Engineer: This site on an ATPase from Parvularcula marina mixes helices and loops, with nonpolar side chains among glutamates, serines and a histidine. A binder has to cover greasy surface without stranding polar groups away from water. Ours is a nanobody.

Target sequence: MTRLIPALCAAALMTATAQAEVVSSSSARMVLTQEHESTLSKADLWAKLIEPKEWWLHSFSGDPGHMTLELEAGGVWREDWEGGSVTHGHIMAVMHGEMLRLHAPFGPMQEMGLATSLTLSVGEKEGGGSILKMDFVANGAEGSGLTELAPAVDFVWDEALTKLVTDKD

Starting nanobody: EVQLVESGGGLVQPGGSLRLSCAASGFTFKYYRMSWVRQAPGKGLEWVSYIYSVINSINYADSVKGRFTISRDNSKNTLYLQMNSLRAEDTASYYCARSSFFSPALDVWGQGTLVTVSS

Computed backbone of the complex, before any changes:
């Protein structure tokens, strides 16, 4: 009647981690998806999301405080400093408290002339807290090297969104 | 801890060659743009070259084109600068530096390695 109790192995699988994936890629196209869990409430996660200076790791000027986000369709995520300015992305859609979509050819994707769609969505997580979903699509000409680029883009977004979902700096 | 450590500097005669190395640790090396920057004695910083192998982007300052070759080995987390046809004007401390994929700002620097080109 003595059954083994292998309960100890199951506890190690309870730690939630980010899910980051290159769904598909070619020389001309990449499709990425990520899912990040947070202990923040949905409302608090949204409040942090719309303040990119608090979590975006790749300030063009070197100072995140130079970033602003005009939160409306046609608004811009931009950075301004003494030496210049940059548009990181243009807002295509906002569903307040729910979803932000941008044309966002961050970094070298801008000079490569890529057409992009970045969608960031927040929701309530089962069991408490919240979840952030990221969907990213980029299209370019044949020979743009997007198969090689996709893992780097996925990595950089994973790093930045991990900071976003963390309830402290 | 993110670190960059340069080596391979030394004394060389004009027309000679040297190969600089930069050992990187503490970050995912292959996803970062890497640069060489130099500072001649008593002078300001001068950008030399960068490499970002993910998009096959390599560029050189005009002063070194055709003489210097930047390369990297992502399996060894090492950046290289092959310097040929060295001139007295190439005398400088050479720094390895990193920039993020999405930003031209150099955020991590090595300690530098001294190259002296002298008869």
């Amino acid at each position: 009647m003595t059954r083994l109790i292998p309960a100890l192995c199951a506890a190690a699988l309870m730690t939630a981690t980010a899910q980051a994936e290159v769904v598909s890629s070619s020389s001309a196209r990449m499709v990425l998806t990520q899912e990040h869990e947070s202990t923040l409430s949905k409302a608090d996660l949204w409040a942090k999301l719309i303040e990119p200076k608090e979590w975006w790791l790749h300030s063009f000027s070197g100072d995140p405080g130079h970033m602003t986000l005009e939160l409306e369709a046609g608004g811009v995520w931009r950075e301004d400093w003494e030496g210049g300015s940059v548009t990181h992305g243009h807002i295509m859609a906002v569903m307040h408290g729910e979803m932000l979509r941008l044309h966002a050819p961050f970094g070298p994707m801008q000079e490569m002339g890529l057409a992009t769609s970045l969608t960031l969505s927040v929701g309530e997580k089962e069991g408490g807290g919240s979840i952030l979903k990221m969907d990213f699509v980029a299209n370019g000409a044949e020979g743009s090297g997007l198969t090689e680029l996709a893992p780097a883009v996925d990595f950089v977004w994973d790093e930045a969104l991990t900071k976003l979902v963390t309830d402290k700096d | 801890e993110v670190q960059l450590v340069e080596s391979g500097g030394g004394l060389v005669q004009p027309g000679g060659s040297l190969r600089l190395s930069c050992a990187a640790s503490g970050f995912t090396f292959k996803y970062y743009r890497m640069s060489w920057v130099r500072q001649a004695p008593g002078k300001g910083l001068e950008w030399v070259s960068y490499i970002y192998s993910v998009i096959n982007s390599i560029n050189y300052a005009d002063s070194v084109k055709g003489r210097f070759t930047i390369s990297r080995d992502n399996s060894k987390n090492t950046l290289y600068l092959q310097m040929n046809s060295l001139r007295a004007e190439d005398t400088a401390s050479y720094y390895c530096a990193r920039s993020s994929f999405f930003s031209p700002a150099l955020d991590v620097w090595g300690q530098g390695t001294l190259v002296t080109v002298s008869s």

Analyst: Every structure and binding effect here is computed, and none is measured. Numbering runs sequentially along each chain, with no antibody scheme. Each mutant is compared with the parent, meaning the best design so far.

Engineer: Is the F101W mutant, in the binder's CDR3, a stronger binder?

Analyst: No, it's predicted to bind about as well, so the parent stays. Phe101 rests against target Pro108, Leu149, Val153 and Val156. Tryptophan keeps the proline and leucine but trades the valines for Ala152, so the larger ring seems to shift the contact without improving it.

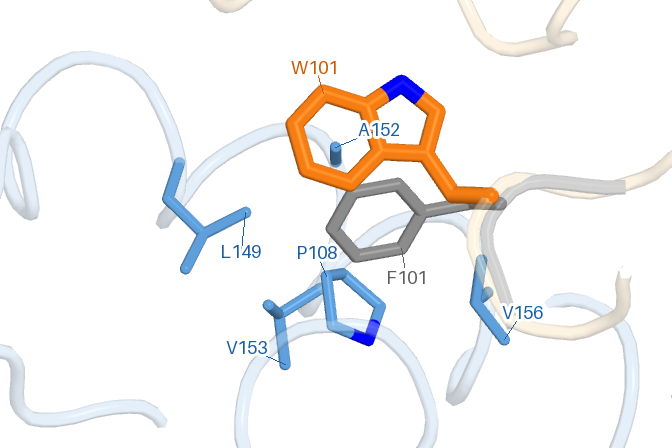
F101W, with the old side chain gray, the new one orange, and target Pro108, Leu149, Ala152, Val153 and Val156 blue. In every panel, a dashed line is a polar contact in that particular model; some don't hold up in repeat predictions, and the text doesn't count them.

Engineer: What is the expected outcome of I55S with F102N?

Analyst: Likely impaired relative to the parent. Ile55 in CDR2 touches target Met112, while Phe102 sits among target residues including Trp56, His58, Phe106 and Met109. The mutant has no reliable modelled placement. Small polar side chains probably cover these surfaces poorly, though neither substitution is isolated.

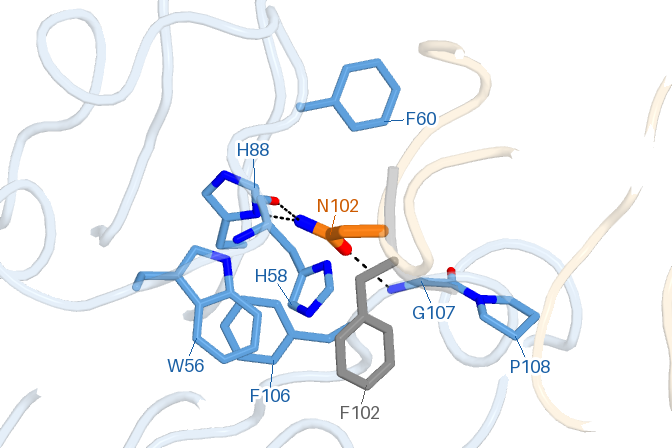
F102N beside target Trp56, His58, Phe60 and Phe106.

Engineer: Would T28Y with F101L hurt how the binder sticks?

Analyst: No, it's predicted to help, and both carry forward. In CDR1, Thr28 has no lasting contact, whereas Tyr28 reaches target Phe155, as binder Tyr32 now does. Leu101 keeps the old ring's partners and adds target Ala152. Binder Phe102 gains target Val153 and leaves Gly107 and Pro108. Broader nonpolar coverage may explain the gain, but either substitution could be responsible.

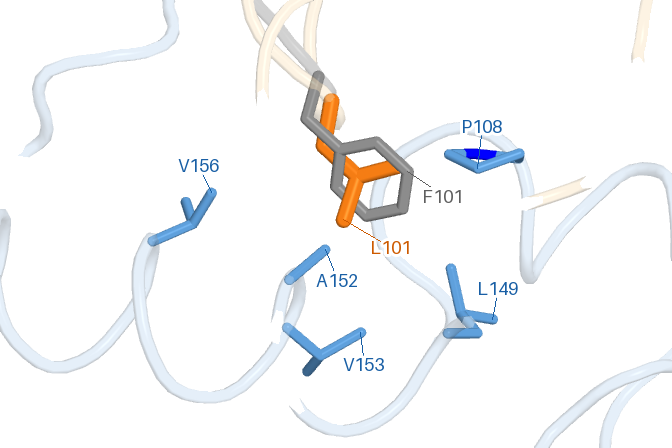
F101L among target Pro108, Leu149, Ala152, Val153 and Val156.

Engineer: Do Y32K, I55F, F102V and P104V together weaken or strengthen the association?

Analyst: They're predicted to weaken it greatly. In the parent, Tyr32 meets target Phe155, Ile55 meets target Pro108 and Leu149, Pro104 meets target Phe60, and Phe102 occupies an aromatic-lined pocket including target Trp56 and Trp157. No dependable complex emerges for the mutant, so I can only suspect that too much packing changes at once.

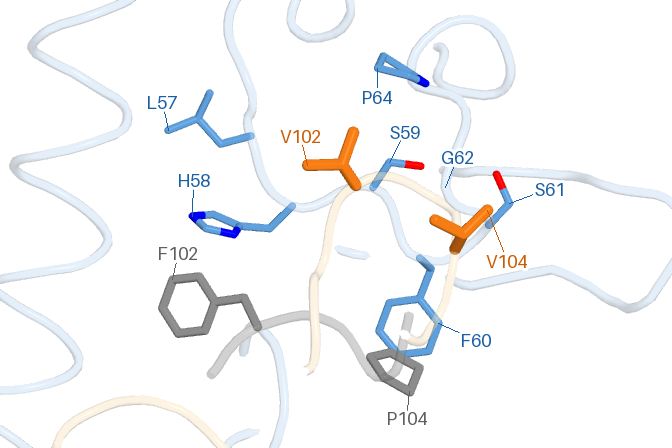
F102V and P104V laid onto the earlier design's pose, near target His58, Ser59 and Phe60.

Engineer: Does Y31F in CDR1 leave affinity intact?

Analyst: Predicted affinity actually increases, making this the parent. Tyr31 lies against target Pro151, Ala152 and Phe155; the binder shifts, and Phe31 lies against target Gly145, Glu148 and Leu149. Binder Tyr52 gains a hydrogen bond to target Glu111, while binder Tyr28 and Tyr32 leave Phe155. Losing the hydroxyl may make the ring easier to bury, although the rearrangement could matter as much.

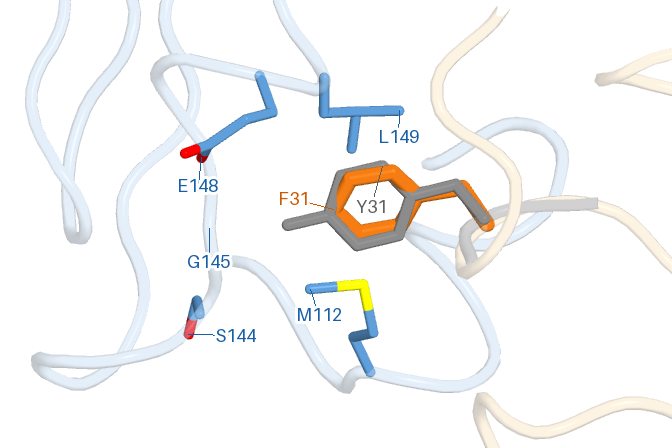
Y31F, with the old binder laid onto the new pose, near target Gly145, Glu148 and Leu149.

Engineer: Tighter or looser after R33D with I55L?

Analyst: Looser, in the prediction. Binder Arg33 grazes target Glu111 and Ile55 rests against it. Asp33 has no steady partner, Leu55 only brushes target Pro108, and binder Tyr52 loses its hydrogen bond. Turning a positive charge negative near a glutamate is a plausible cause, though not separable from the leucine's effect.

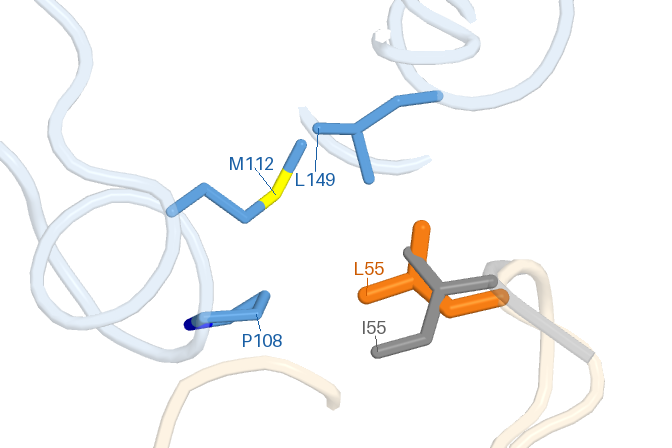
I55L, with the old binder laid onto the new pose, near target Pro108, Met112 and Leu149.

Engineer: How should Y28S with F31D compare with the parent?

Analyst: Binding is expected to be severely impaired. Binder Tyr28 and Phe31 both contact target Glu148, and the mutant cannot be placed with confidence. Removing the rings probably costs packing, and Asp31 could also repel that glutamate.

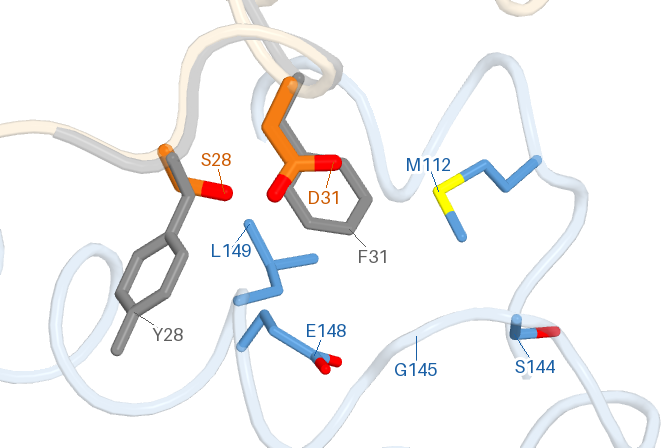
F31D and Y28S laid onto the earlier design's pose, near target Gly145, Glu148 and Leu149.

Engineer: Would F31I hurt binding?

Analyst: Yes, it's predicted to hurt badly. Phe31 covers target Gly145, Glu148 and Leu149, while the isoleucine mutant finds no convincing arrangement. Being hydrophobic appears insufficient here. A flat ring may lie over the backbone around a glycine in a way that a branched chain cannot.

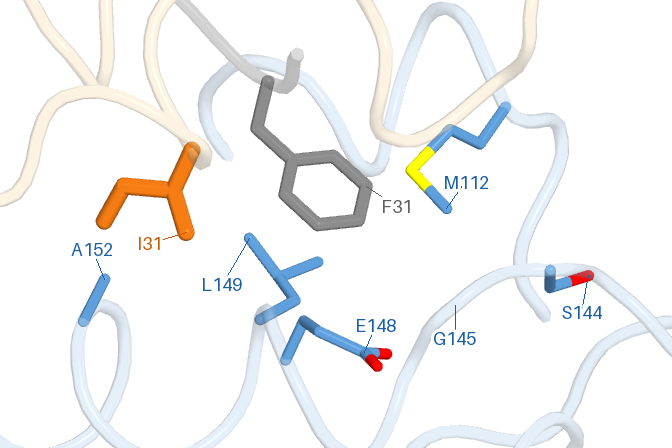
F31I beside target Gly145, Glu148, Leu149 and Ala152.

Engineer: Does combining V54F, S100N, L101Y and F102I strengthen or weaken the association?

Analyst: It weakens the modelled association sharply. In the parent, Val54 touches target Pro108 and Met112, Ser100 hydrogen-bonds to target His58, and Leu101 and Phe102 cover the nonpolar centre. The mutant's placement is uncertain. Crowding from the enlarged side chains and loss of the ring at 102 are both possible causes.

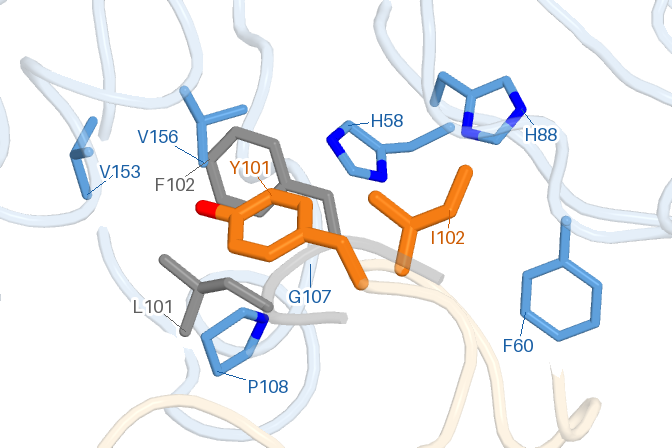
F102I and L101Y near target His58, Pro108, Val153 and Val156.

Engineer: Is affinity intact with just V54F and F102I?

Analyst: No, computed affinity drops steeply. The binder shifts, and Phe54 keeps target Met112 but loses Pro108. Ile102 retains target Trp56, His58, Phe106 and Val156, but gives up Met109, Val153 and Trp157. Binder Leu101 also leaves target Leu149. The pocket looks underfilled, though V54F may share the blame.

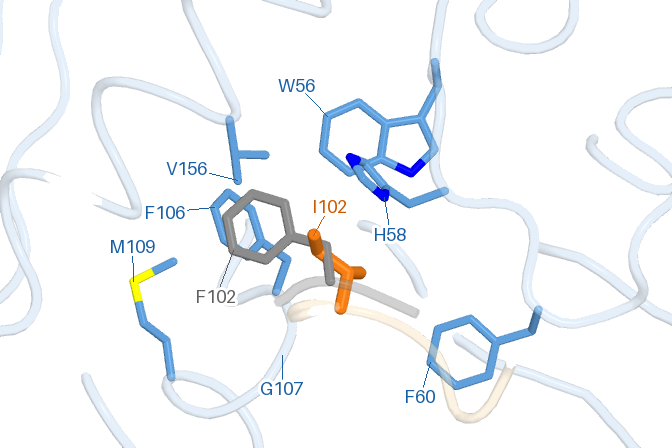
F102I among target Trp56, His58, Phe106, Met109 and Val156.

Engineer: Tighter or looser after F31L?

Analyst: Much looser, by prediction. No trustworthy arrangement replaces the one with Phe31 against target Gly145, Glu148 and Leu149. Leucine branches farther from the backbone than isoleucine and still fares badly, which suggests that the missing ring matters more than the branch position.

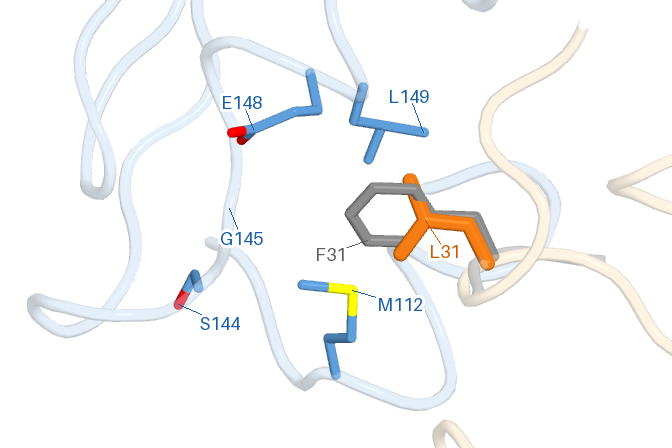
F31L laid onto the earlier design's pose, near target Gly145, Glu148 and Leu149.

Engineer: What is expected from Y32L with V54A?

Analyst: Likely a large impairment relative to the parent. Tyr32 only skims target Ala152, and Leu32 holds no contact. Ala54 scarcely reaches target Pro108 and Met112, which valine covers. Some contacts appear elsewhere, but binder Tyr52 loses its hydrogen bond and Leu101 leaves target Leu149. The smaller side chains may unsettle their neighbours' fit.

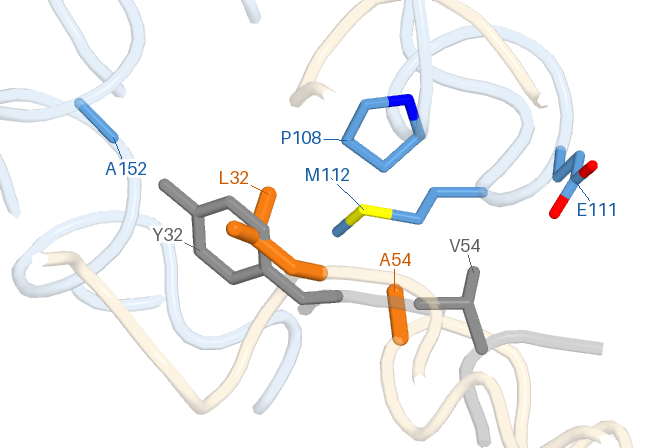
V54A and Y32L near target Pro108, Glu111, Met112 and Ala152.

Engineer: Would F102S hurt the binder's grip?

Analyst: Yes, it's predicted to hurt. Ser102 hydrogen-bonds to target His58 and still touches Phe106, but lacks the ring's contacts with Trp56, Met109, Val153, Val156 and Trp157. The new bond apparently cannot repay the lost nonpolar burial.

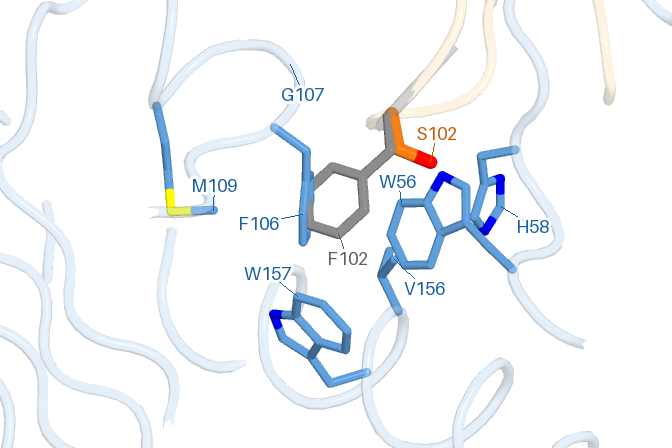
F102S among target Trp56, His58, Phe106, Met109 and Trp157.

Engineer: Does F102T weaken or strengthen the association?

Analyst: It's predicted to weaken it greatly. Thr102 also hydrogen-bonds to target His58 and touches Phe106 and Gly107, leaving much of the pocket that phenylalanine reaches empty. Binder Leu101 loses target Leu149 too. Lost burial again seems likely, but the contacts don't clearly explain why threonine fares worse than serine.

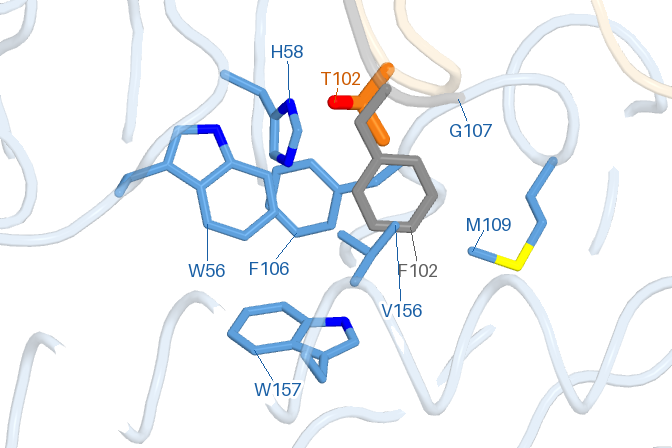
F102T among target Trp56, His58, Phe106, Gly107 and Trp157.

Engineer: Do Y28P, I55L, S57K and A105V together leave affinity intact?

Analyst: Predicted affinity actually rises, and all four carry forward. Unlike Ser57, Lys57 in CDR2 engages the target, forming a salt bridge with Glu111. The binder shifts: position 55 moves from target Glu111 to Pro108, position 28 from target Glu148 to Phe155, and Phe31 onto target Pro151, Ala152 and Phe155. Val105 brushes the target loop from Ser59 to Gly62, where alanine has no steady contact. Charge pairing is an attractive explanation, but no substitution is isolated.

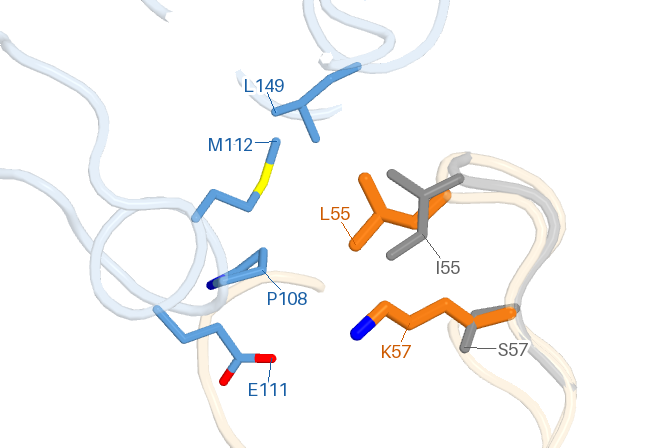
I55L and S57K, with the old binder laid onto the new pose, near target Pro108, Glu111 and Met112.

Engineer: Tighter or looser after Y32I?

Analyst: Far looser, as modelled. Tyr32 leans on target Phe155, whereas Ile32 has no stable partner, and binder Val54 loses target Ala152. This single substitution suggests that tyrosine's reach and flat shape matter, through direct packing or by supporting nearby loops.

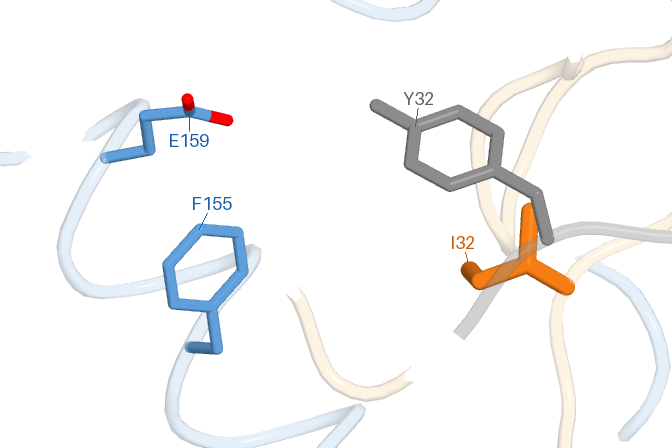
Y32I beside target Phe155 and Glu159.

Engineer: Is the mutant with F102I and S103H a stronger binder?

Analyst: No, it's predicted to be much weaker. Ile102 loses target Trp56, Met109, Val153 and Trp157. His103 touches target Phe60 but lacks serine's hydrogen bond to the backbone of target Ser59, and binder Pro104 leaves Phe60. Poorer pocket filling and the lost bond could both contribute.

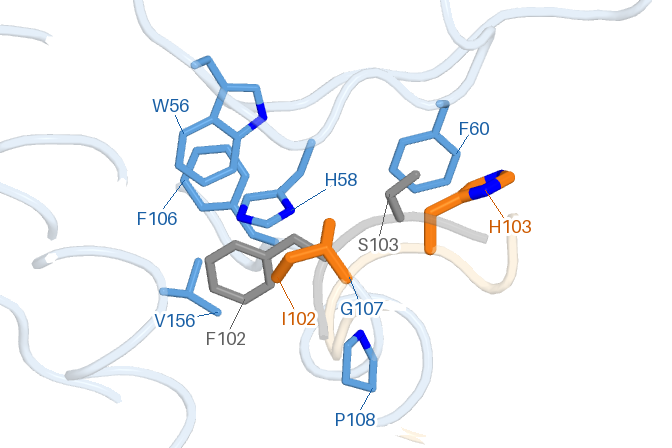
F102I and S103H near target Trp56, His58, Phe60 and Phe106.

Engineer: Which design is best overall?

Analyst: The one carrying T28P, Y31F, I55L, S57K, F101L and A105V relative to the start. It is predicted to bind far better than the starting nanobody, with moderate confidence in its modelled interface.

Final sequence: EVQLVESGGGLVQPGGSLRLSCAASGFPFKFYRMSWVRQAPGKGLEWVSYIYSVLNKINYADSVKGRFTISRDNSKNTLYLQMNSLRAEDTASYYCARSSLFSPVLDVWGQGTLVTVSS

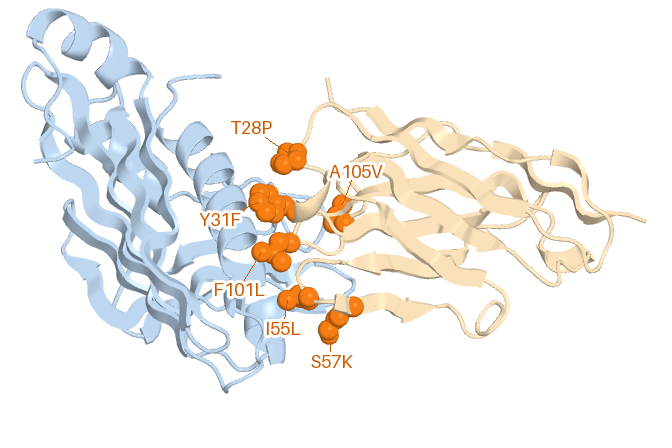
The whole final complex, with the target pale blue, the binder pale orange, and side chains that differ from the start as orange spheres.

Engineer: What does this target want from a binder?

Analyst: The predictions favor well-fitted nonpolar packing with polar contacts alongside. In CDR3, that means phenylalanine at 102, reaching target Trp56, Phe106, Met109 and Trp157. Position 101 is more tolerant: phenylalanine and tryptophan are comparable, and leucine arrives in an improved mutant. Binder Ser100 and Ser103 hydrogen-bond to target His58 and the Ser59 backbone, while binder Pro104 covers target Phe60.

In CDR1, they favor phenylalanine at 31 and tyrosine at 32, both supported by single substitutions and both ending up against target Phe155. In CDR2, they favor medium-sized aliphatic side chains at 54 and 55 and a lysine at 57 facing target Glu111, although that evidence comes only from combined substitutions.

They argue against small polar residues at 102, even with a new hydrogen bond, and more tentatively against aspartates near target Glu111 or Glu148. Above all, they disfavor treating hydrophobic residues as interchangeable: every mutant that puts a branched aliphatic chain in place of the ring at binder position 31, 32 or 102 is predicted to bind far worse.